Side-chain substitutions in a nanobody designed against a CPCC domain protein

The target is a cysteine-rich CPCC domain-containing protein from Pseudomonadaceae.

Target sequence: MLYTCPCCGHFSFADAPGSYEICPICFWEDDLLQLCFPDARGGANAVSLIEAQVNFVQWGACERRFRDQVRPPTIEDEKDERWFALWQRRADYPSLEEDHGGPLVAGEEACYWLRPTPGGR

Starting nanobody, numbered sequentially along the chain: QVQLQESGGGLVQPGGSLRLSCAASGRTFSDYVASWFRQAPGKEREFVATARFGSDFTFYADSVQGRFTVSRDNAKNTVYLQMNSLKPEDTAVYYCAITSEDRPIFNADYWGQGTQVTVSS

This is the structural model for those sequences.
Amino acid sequence: MLYTCPCCGHFSFADAPGSYEICPICFWEDDLLQLCFPDARGGANAVSLIEAQVNFVQWGACERRFRDQVRPPTIEDEKDERWFALWQRRADYPSLEEDHGGPLVAGEEACYWLRPTPGGR
Amino acid sequence: QVQLQESGGGLVQPGGSLRLSCAASGRTFSDYVASWFRQAPGKEREFVATARFGSDFTFYADSVQGRFTVSRDNAKNTVYLQMNSLKPEDTAVYYCAITSEDRPIFNADYWGQGTQVTVSS
């Protein structure tokens, strides 16, 4: 069973969120802090998750500088149908805006695409 | 001068299919990204799909994933959007856009004039 890369939406990680694995499709490193707080920069990845998701659309990688270190997804790379790029629905997830230093959620609860739409703040 | 011309729009019943074309002229786009956007009356323009000219990279908005397929013909410098299982909410003017490597995907360098797609019983 593979887990979803939050940057590109493909099942590319062998372990649950926070594994620090690097996605071979988009080069996103699986940093739980940046998953829980998608605007956070300077974790395992220099760019935030939201920035990485936009960059992937443009360059096929989480950052332009990594475009030659990744591979395009193929039909063998299964896309998670539940996943969506957060920038498409950002207003529905205001609770993800800021890290306040409290405990991080873990497991599936960290995955914004598995949460019910909150209906605003 | 780069020019983009969309074609293939029209009226179709729910569940039907259409194929849009975007022919680009004026230069080779081997490092460029071609995207489809759409705008329904009274709504903001939204991203639909993208394909990179020089690779097999594609990306889809969650609302069209599994129903729409973007493809390209490099010899004709043309990008296609195959739209299947059309729904009334797909009704919009569809725009083709070309984005250079160094620009954000949402600030494309070139835009077509649009082609109307209407899904109505």
């Amino acid at each position: 069973m593979l887990y979803t890369c939050p940057c590109c939406g493909h099942f590319s990680f062998a372990d649950a969120p926070g594994s620090y694995e690097i996605c071979p499709i988009c080069f996103w490193e699986d940093d739980l802090l940046q998953l829980c707080f998608p605007d956070a920069r300077g974790g395992a990845n220099a760019v935030s998750l939201i920035e990485a998701q936009v960059n992937f659309v443009q360059w096929g990688a989480c950052e332009r500088r990594f475009r030659d270190q990744v591979r395009p997804p193929t039909i063998e790379d299964e896309k998670d149908e539940r996943w969506f790029a957060l920038w498409q629905r950002r207003a529905d997830y205001p609770s993800l805006e800021e890290d306040h230093g409290g405990p991080l959620v873990a497991g599936e609860e960290a995955c914004y695409w598995l949460r019910p739409t909150p209906g605003g703040r | 001068q780069v020019q983009l011309q969309e074609s293939g729009g029209g009226l179709v019943q729910p569940g039907g299919s259409l194929r849009l074309s975007c022919a680009a002229s004026g230069r080779t786009f081997s490092d460029y990204v071609a995207s489809w956007f759409r705008q329904a009356p009274g709504k903001e323009r939204e991203f639909v799909a993208t394909a990179r000219f020089g690779s097999d990279f594609t990306f889809y908005a969650d609302s069209v994933q599994g129903r729409f397929t973007v493809s390209r013909d490099n010899a004709k410098n043309t990008v296609y959007l195959q739209m299947n299982s059309l729904k009334p909410e797909d009704t919009a003017v569809y725009y083709c856009a070309i984005t250079s490597e160094d620009r954000p995907i949402f600030n494309a360098d070139y835009w077509g004039q649009g082609t109307q797609v209407t899904v109505s019983s």

Everything said here about structures and binding comes from computed predictions, not from measurement.

The first design pairs F57Y in CDR2 with F59I in the same loop, and it underperforms the starting nanobody in silico by a wide margin. Originally, both phenylalanines lie against the target's F56 and V57, with the binder's F57 also reaching G60 and its F59 reaching W83 and W87. The variant cannot be placed reliably. A polar hydroxyl and a lost ring could each disturb this largely hydrophobic contact, but their effects cannot be separated.

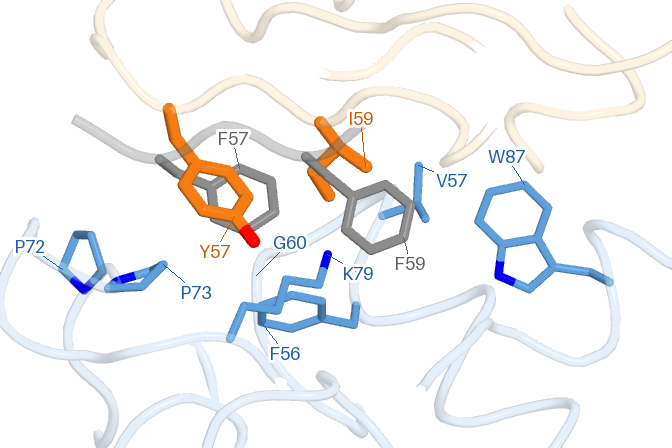
F57Y and F59I near target F56, V57, G60 and W87, with old side chains gray, new ones orange and target residues blue. Dashes in these pictures mark polar contacts in a single prediction; a bond that most other predictions lack is treated as absent in the text.

With F59Y alone, the design performs about level with the starting nanobody, which stays the best design so far. Tyrosine keeps the contacts with target F56, V57 and W87 but gives up W83. Elsewhere, the binder's R52 and D62 lose hydrogen bonds, while its E101 and I105 gain some packing. An aromatic ring at 59 apparently tolerates a hydroxyl without profiting from it.

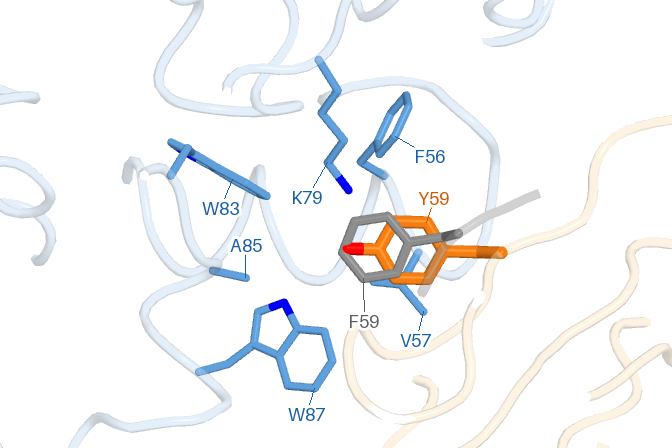
F59Y with target F56, V57, W83 and W87.

F57G underperforms in silico. Glycine removes the ring that covered target F56, V57 and G60, and no dependable binding mode emerges. Lost hydrophobic surface is a likely cause, perhaps along with a looser CDR2.

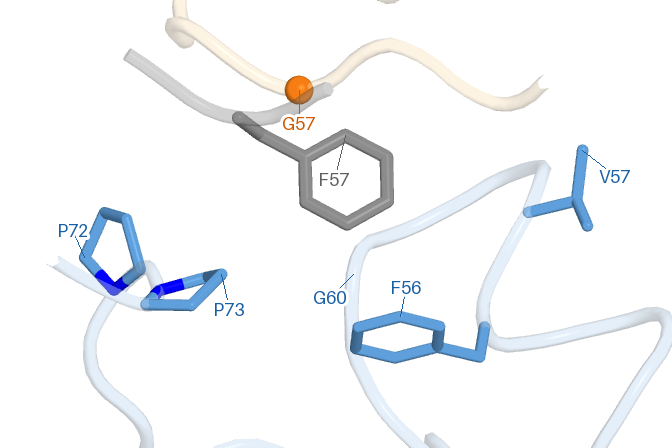
F57G with target F56, V57 and G60.

In CDR1, V33Y gives a design that underperforms badly. The valine rests against the target's Q58, whereas the tyrosine variant finds no clear position on the target. There is probably too little room here for a large ring.

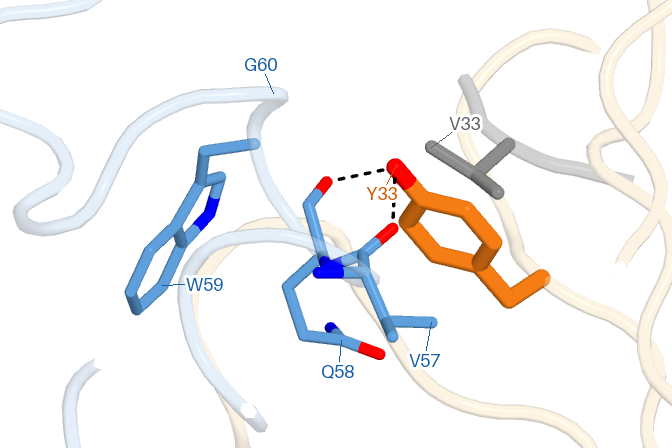
V33Y with target V57, Q58, W59 and G60.

Two CDR3 substitutions, T99V and D102T, together underperform the best design so far. The original residues are peripheral: both graze target Q58, and D102 also grazes R64. The pair removes a hydroxyl at 99 and a negative charge at 102, and the binder's placement becomes uncertain. Such light contacts do not explain the result.

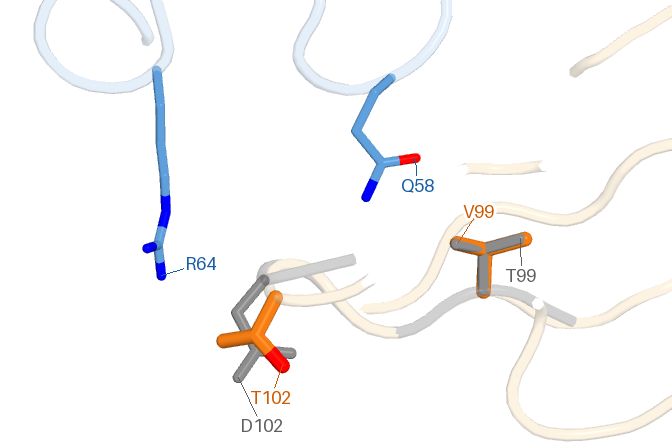
T99V and D102T, laid onto the earlier design's pose, with target Q58 and R64.

Combining F57L with F59Y, the next design underperforms heavily in silico. The phenylalanines' contacts around target F56 and V57 give way to a complex that cannot be modelled with confidence. Since F59Y alone was tolerated, suspicion falls on the leucine, which is hydrophobic but lacks a flat ring, or on the combination.

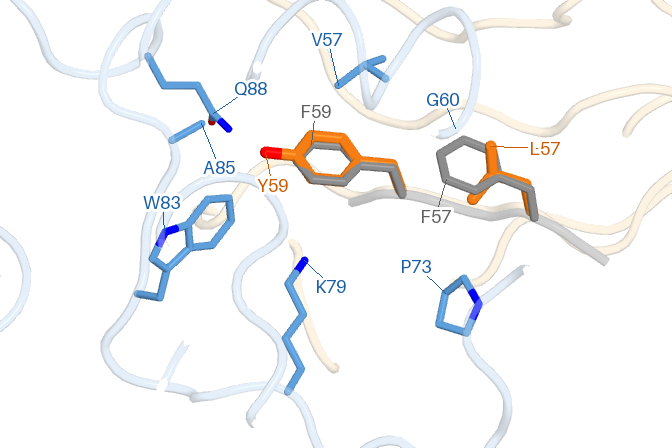
F57L and F59Y with target V57, G60, P73 and W83.

E101Q, in CDR3, underperforms the best design so far. The glutamate forms salt bridges with the target's R64 and R67, while its backbone hydrogen-bonds to Q58 and W59. Glutamine is nearly the same size but neutral, and retains only the backbone bond to W59. The binder's I105 gains contact with target Q58, but the missing charge seems to matter more.

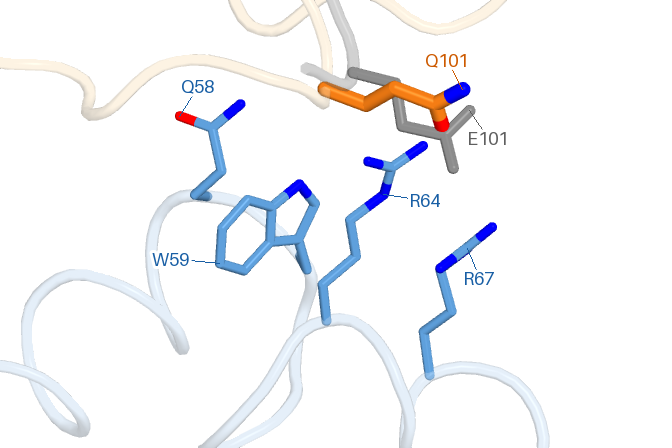
E101Q with target Q58, W59, R64 and R67.

At the same position, E101D outperforms the starting nanobody in silico and becomes the best design so far. Aspartate preserves the salt bridges to target R64 and R67. Its backbone still bonds to W59 and now to R64 in place of Q58. The binder's I105 again meets target Q58, but it did so with glutamine too. The likelier advantage is that a shorter, less flexible acid holds the loop snugly against the arginines.

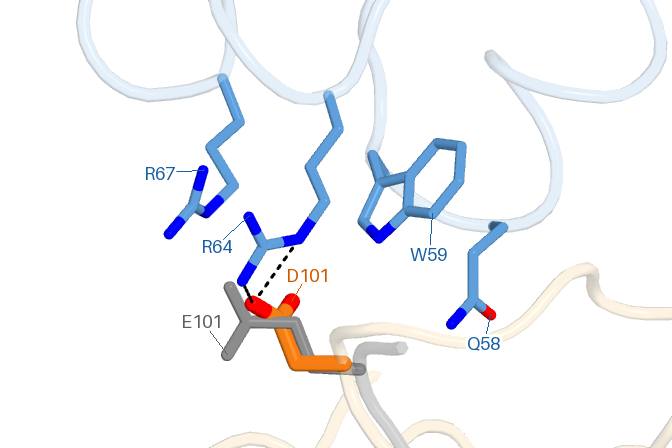
E101D with target Q58, W59, R64 and R67.

On that background, R52D in CDR2 together with R103E in CDR3 underperforms by a large margin. The binder's R52 had hydrogen-bonded to the backbone of target Q58 and leaned on W59, while R103 bonded to Q58 through its own backbone. With both charges reversed, no convincing complex forms in the model. Aspartate cannot replace arginine as a donor to a backbone carbonyl, though either substitution could be responsible.

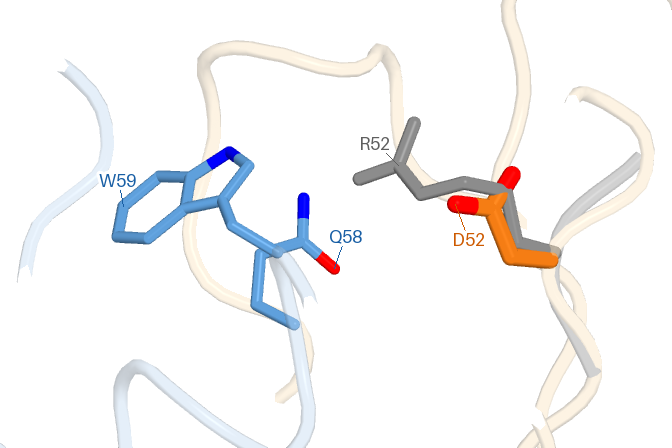
R52D, laid onto the earlier design's pose, with target Q58 and W59.

A design carrying F59T and, in CDR3, F106L strongly underperforms the best design so far. The binder's F59 had covered target F56, V57 and W83, and its F106 had covered V54 and W87. The variant has no well-defined placement. Shrinking both rings plausibly leaves this hydrophobic surface poorly filled, but the share of each is unknown.

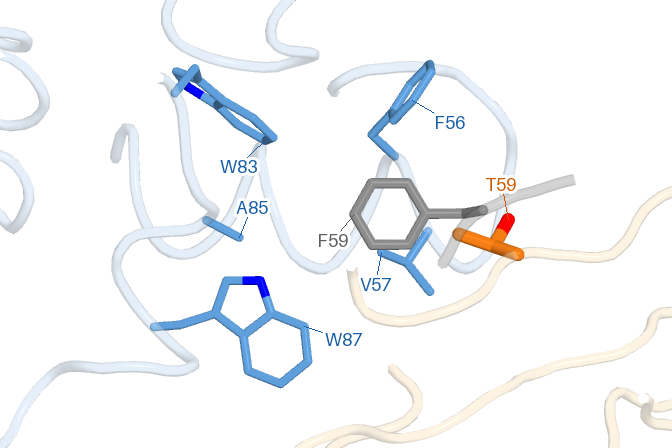
F59T with target F56, V57, W83 and W87.

V33A and A34G, both in CDR1, outperform the E101D design in silico, and this version becomes the best design so far. Alanine only skims target Q58, where valine pressed against it, and position 34 makes no consistent target contact before or after. Meanwhile the binder's R52 gains a hydrogen bond to the Q58 side chain. Extra room may let those two side chains meet, which would fit the poor showing of tyrosine at 33, but the gain belongs to the pair of substitutions.

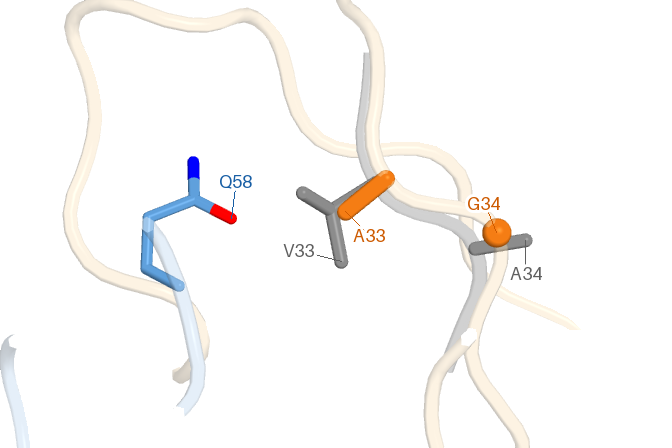
V33A and A34G with target Q58.

With E101D, V33A and A34G in place, D102Y underperforms severely. The aspartate only brushed target W59 and R64. Tyrosine lies against R64, but the binder shifts, losing the bond from its R52 to the target's Q58 side chain and the one from its D101 backbone to target R64. The new contact seems to cost better ones, and losing an acid near an arginine may also count.

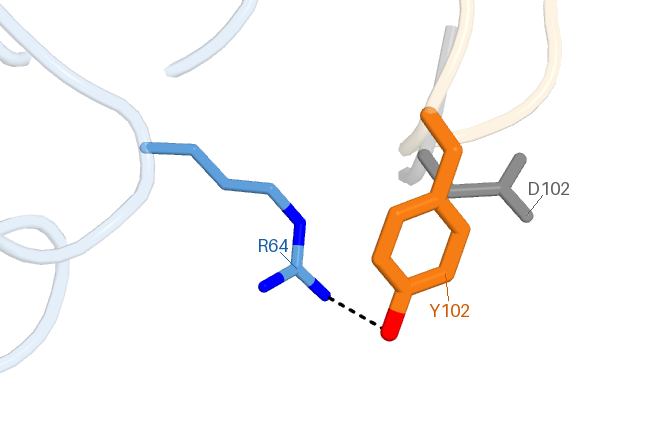
D102Y with target R64.

D101S also underperforms the best design so far by a wide margin. The salt bridges to target R64 and R67 and the hydrogen bonds to W59 and R64 disappear, leaving serine a backbone bond to Q58. The binder's D102 picks up a salt bridge to target R64, while its R52 lets go of the Q58 side chain. As with glutamine, a neutral residue at 101 seems inadequate, even when a neighbouring acid steps in.

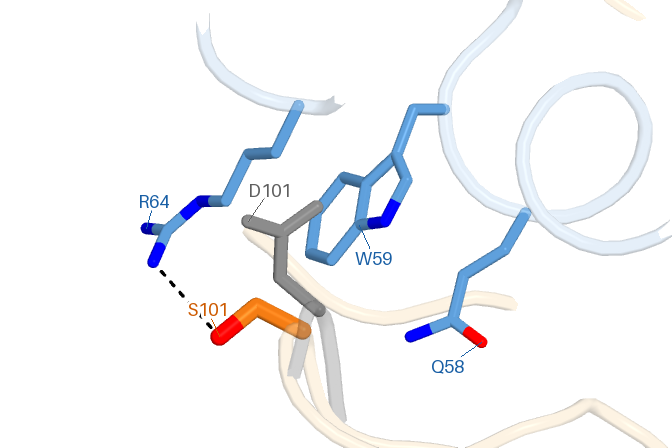
D101S, with the old binder laid onto the new pose, beside target Q58, W59 and R64.

Taken on its own, F57L underperforms in silico. Phenylalanine in this background spans target F56, V57, G60 and P73, whereas leucine settles against P72 alone. The binder's D62 loses its salt bridge to target R89, and its R52 loses the bond to the Q58 side chain. Hydrophobicity alone is apparently insufficient here, and the ring's breadth may help seat the whole binder.

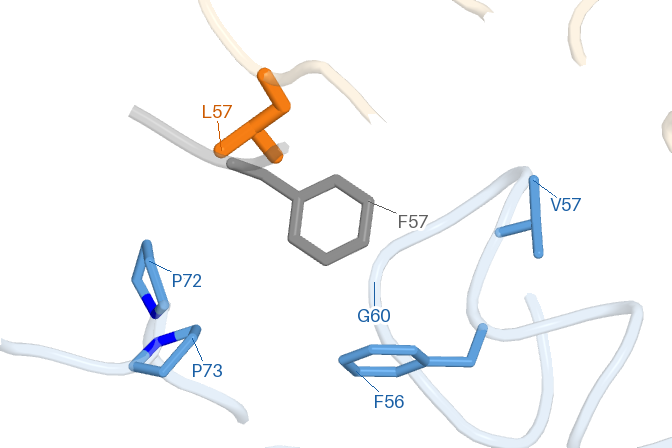
F57L with target F56, V57, G60, P72 and P73.

The R103I design underperforms greatly. Isoleucine keeps the backbone hydrogen bond to target Q58, and the backbones of binder D101 and I105 now bond to Q58 as well. However, the links from binder R52 to that side chain and from the D101 backbone to target R64 are lost. Arginine's own contact does not explain the drop; a hydrophobic, β-branched residue may reshape CDR3.

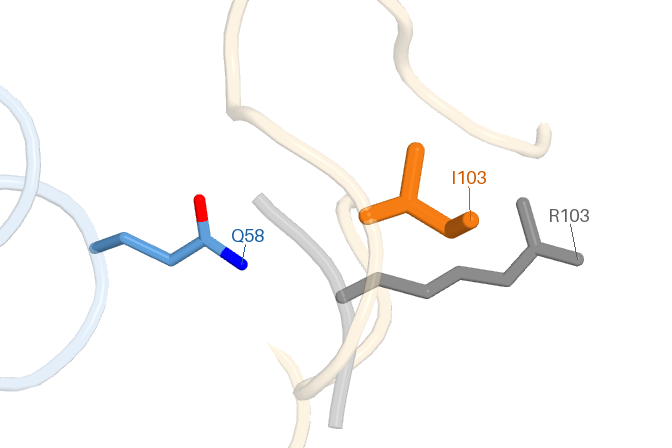
R103I with target Q58.

T50R in CDR2, made together with R103K, substantially underperforms the best design so far. The threonine was at the edge of contact with target V57, and R103 made its backbone bond to Q58; the variant yields no trustworthy arrangement. A long, charged residue may fit poorly beside the target's valine, but the lysine cannot be assumed harmless.

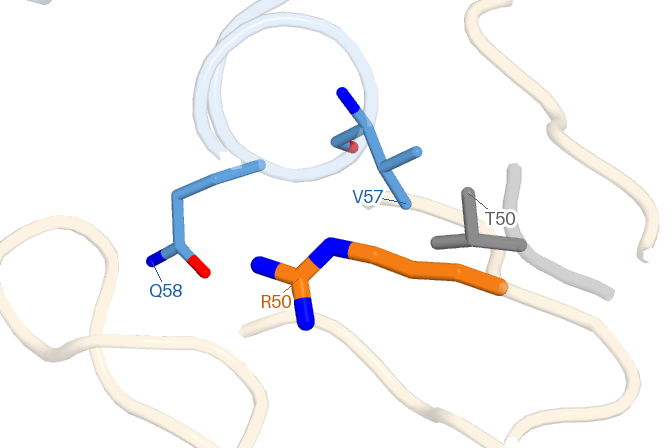
T50R with target V57 and Q58.

S100G, in CDR3, underperforms in silico by a large margin. Glycine retains serine's backbone hydrogen bond to target Q58, yet the binder's R52 again loses its bond to that side chain. The local contacts say little about why, though glycine may loosen a loop that serine helps to hold.

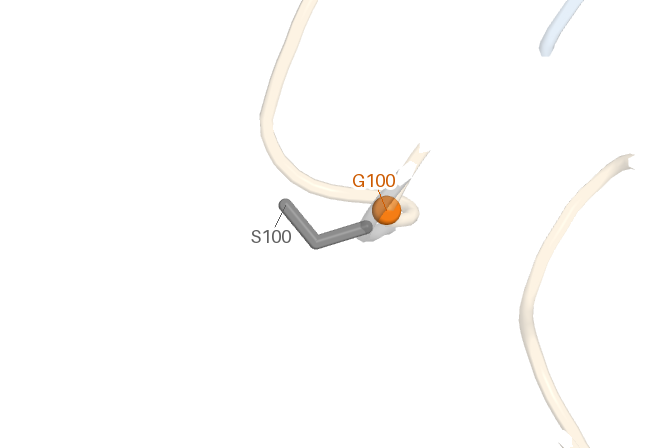
S100G, with no target residue close enough to be drawn.

The best design overall carries V33A, A34G and E101D. It far outperforms the starting nanobody in silico, although its predicted interface is only moderately confident.

Final nanobody: QVQLQESGGGLVQPGGSLRLSCAASGRTFSDYAGSWFRQAPGKEREFVATARFGSDFTFYADSVQGRFTVSRDNAKNTVYLQMNSLKPEDTAVYYCAITSDDRPIFNADYWGQGTQVTVSS

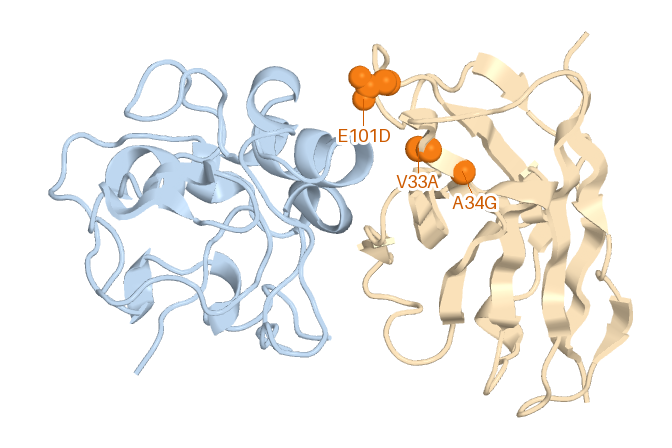
The whole final complex, with the target pale blue, the binder pale orange and the side chains that differ from the start as orange spheres.

The predictions favor a binder that covers the target's hydrophobic V54, F56, V57 and W87 with aromatic rings. Phenylalanine does best among the residues tried at binder position 57, and either phenylalanine or tyrosine serves at 59. The binder's F47, I105 and F106 complete this surface, though none was tested alone.

They also favor an acid at binder position 101, preferably aspartate, facing target R64 and R67. The framework residue D62, never varied, supplies a similar pairing with target R89. Target Q58 is the centre of the hydrogen bonding, engaged by the binder's R52 side chain and the backbones of S100 and R103. Small residues at binder positions 33 and 34, tested as a pair, appear to help that arrangement.

The changes to avoid, by these predictions, are removing the ring at 57, neutralizing 101, and placing a bulky ring at 33 or 102. Serine at 100 and arginine at 103 are also best kept, since replacing them is unfavorable in the models even when their backbone bonds survive.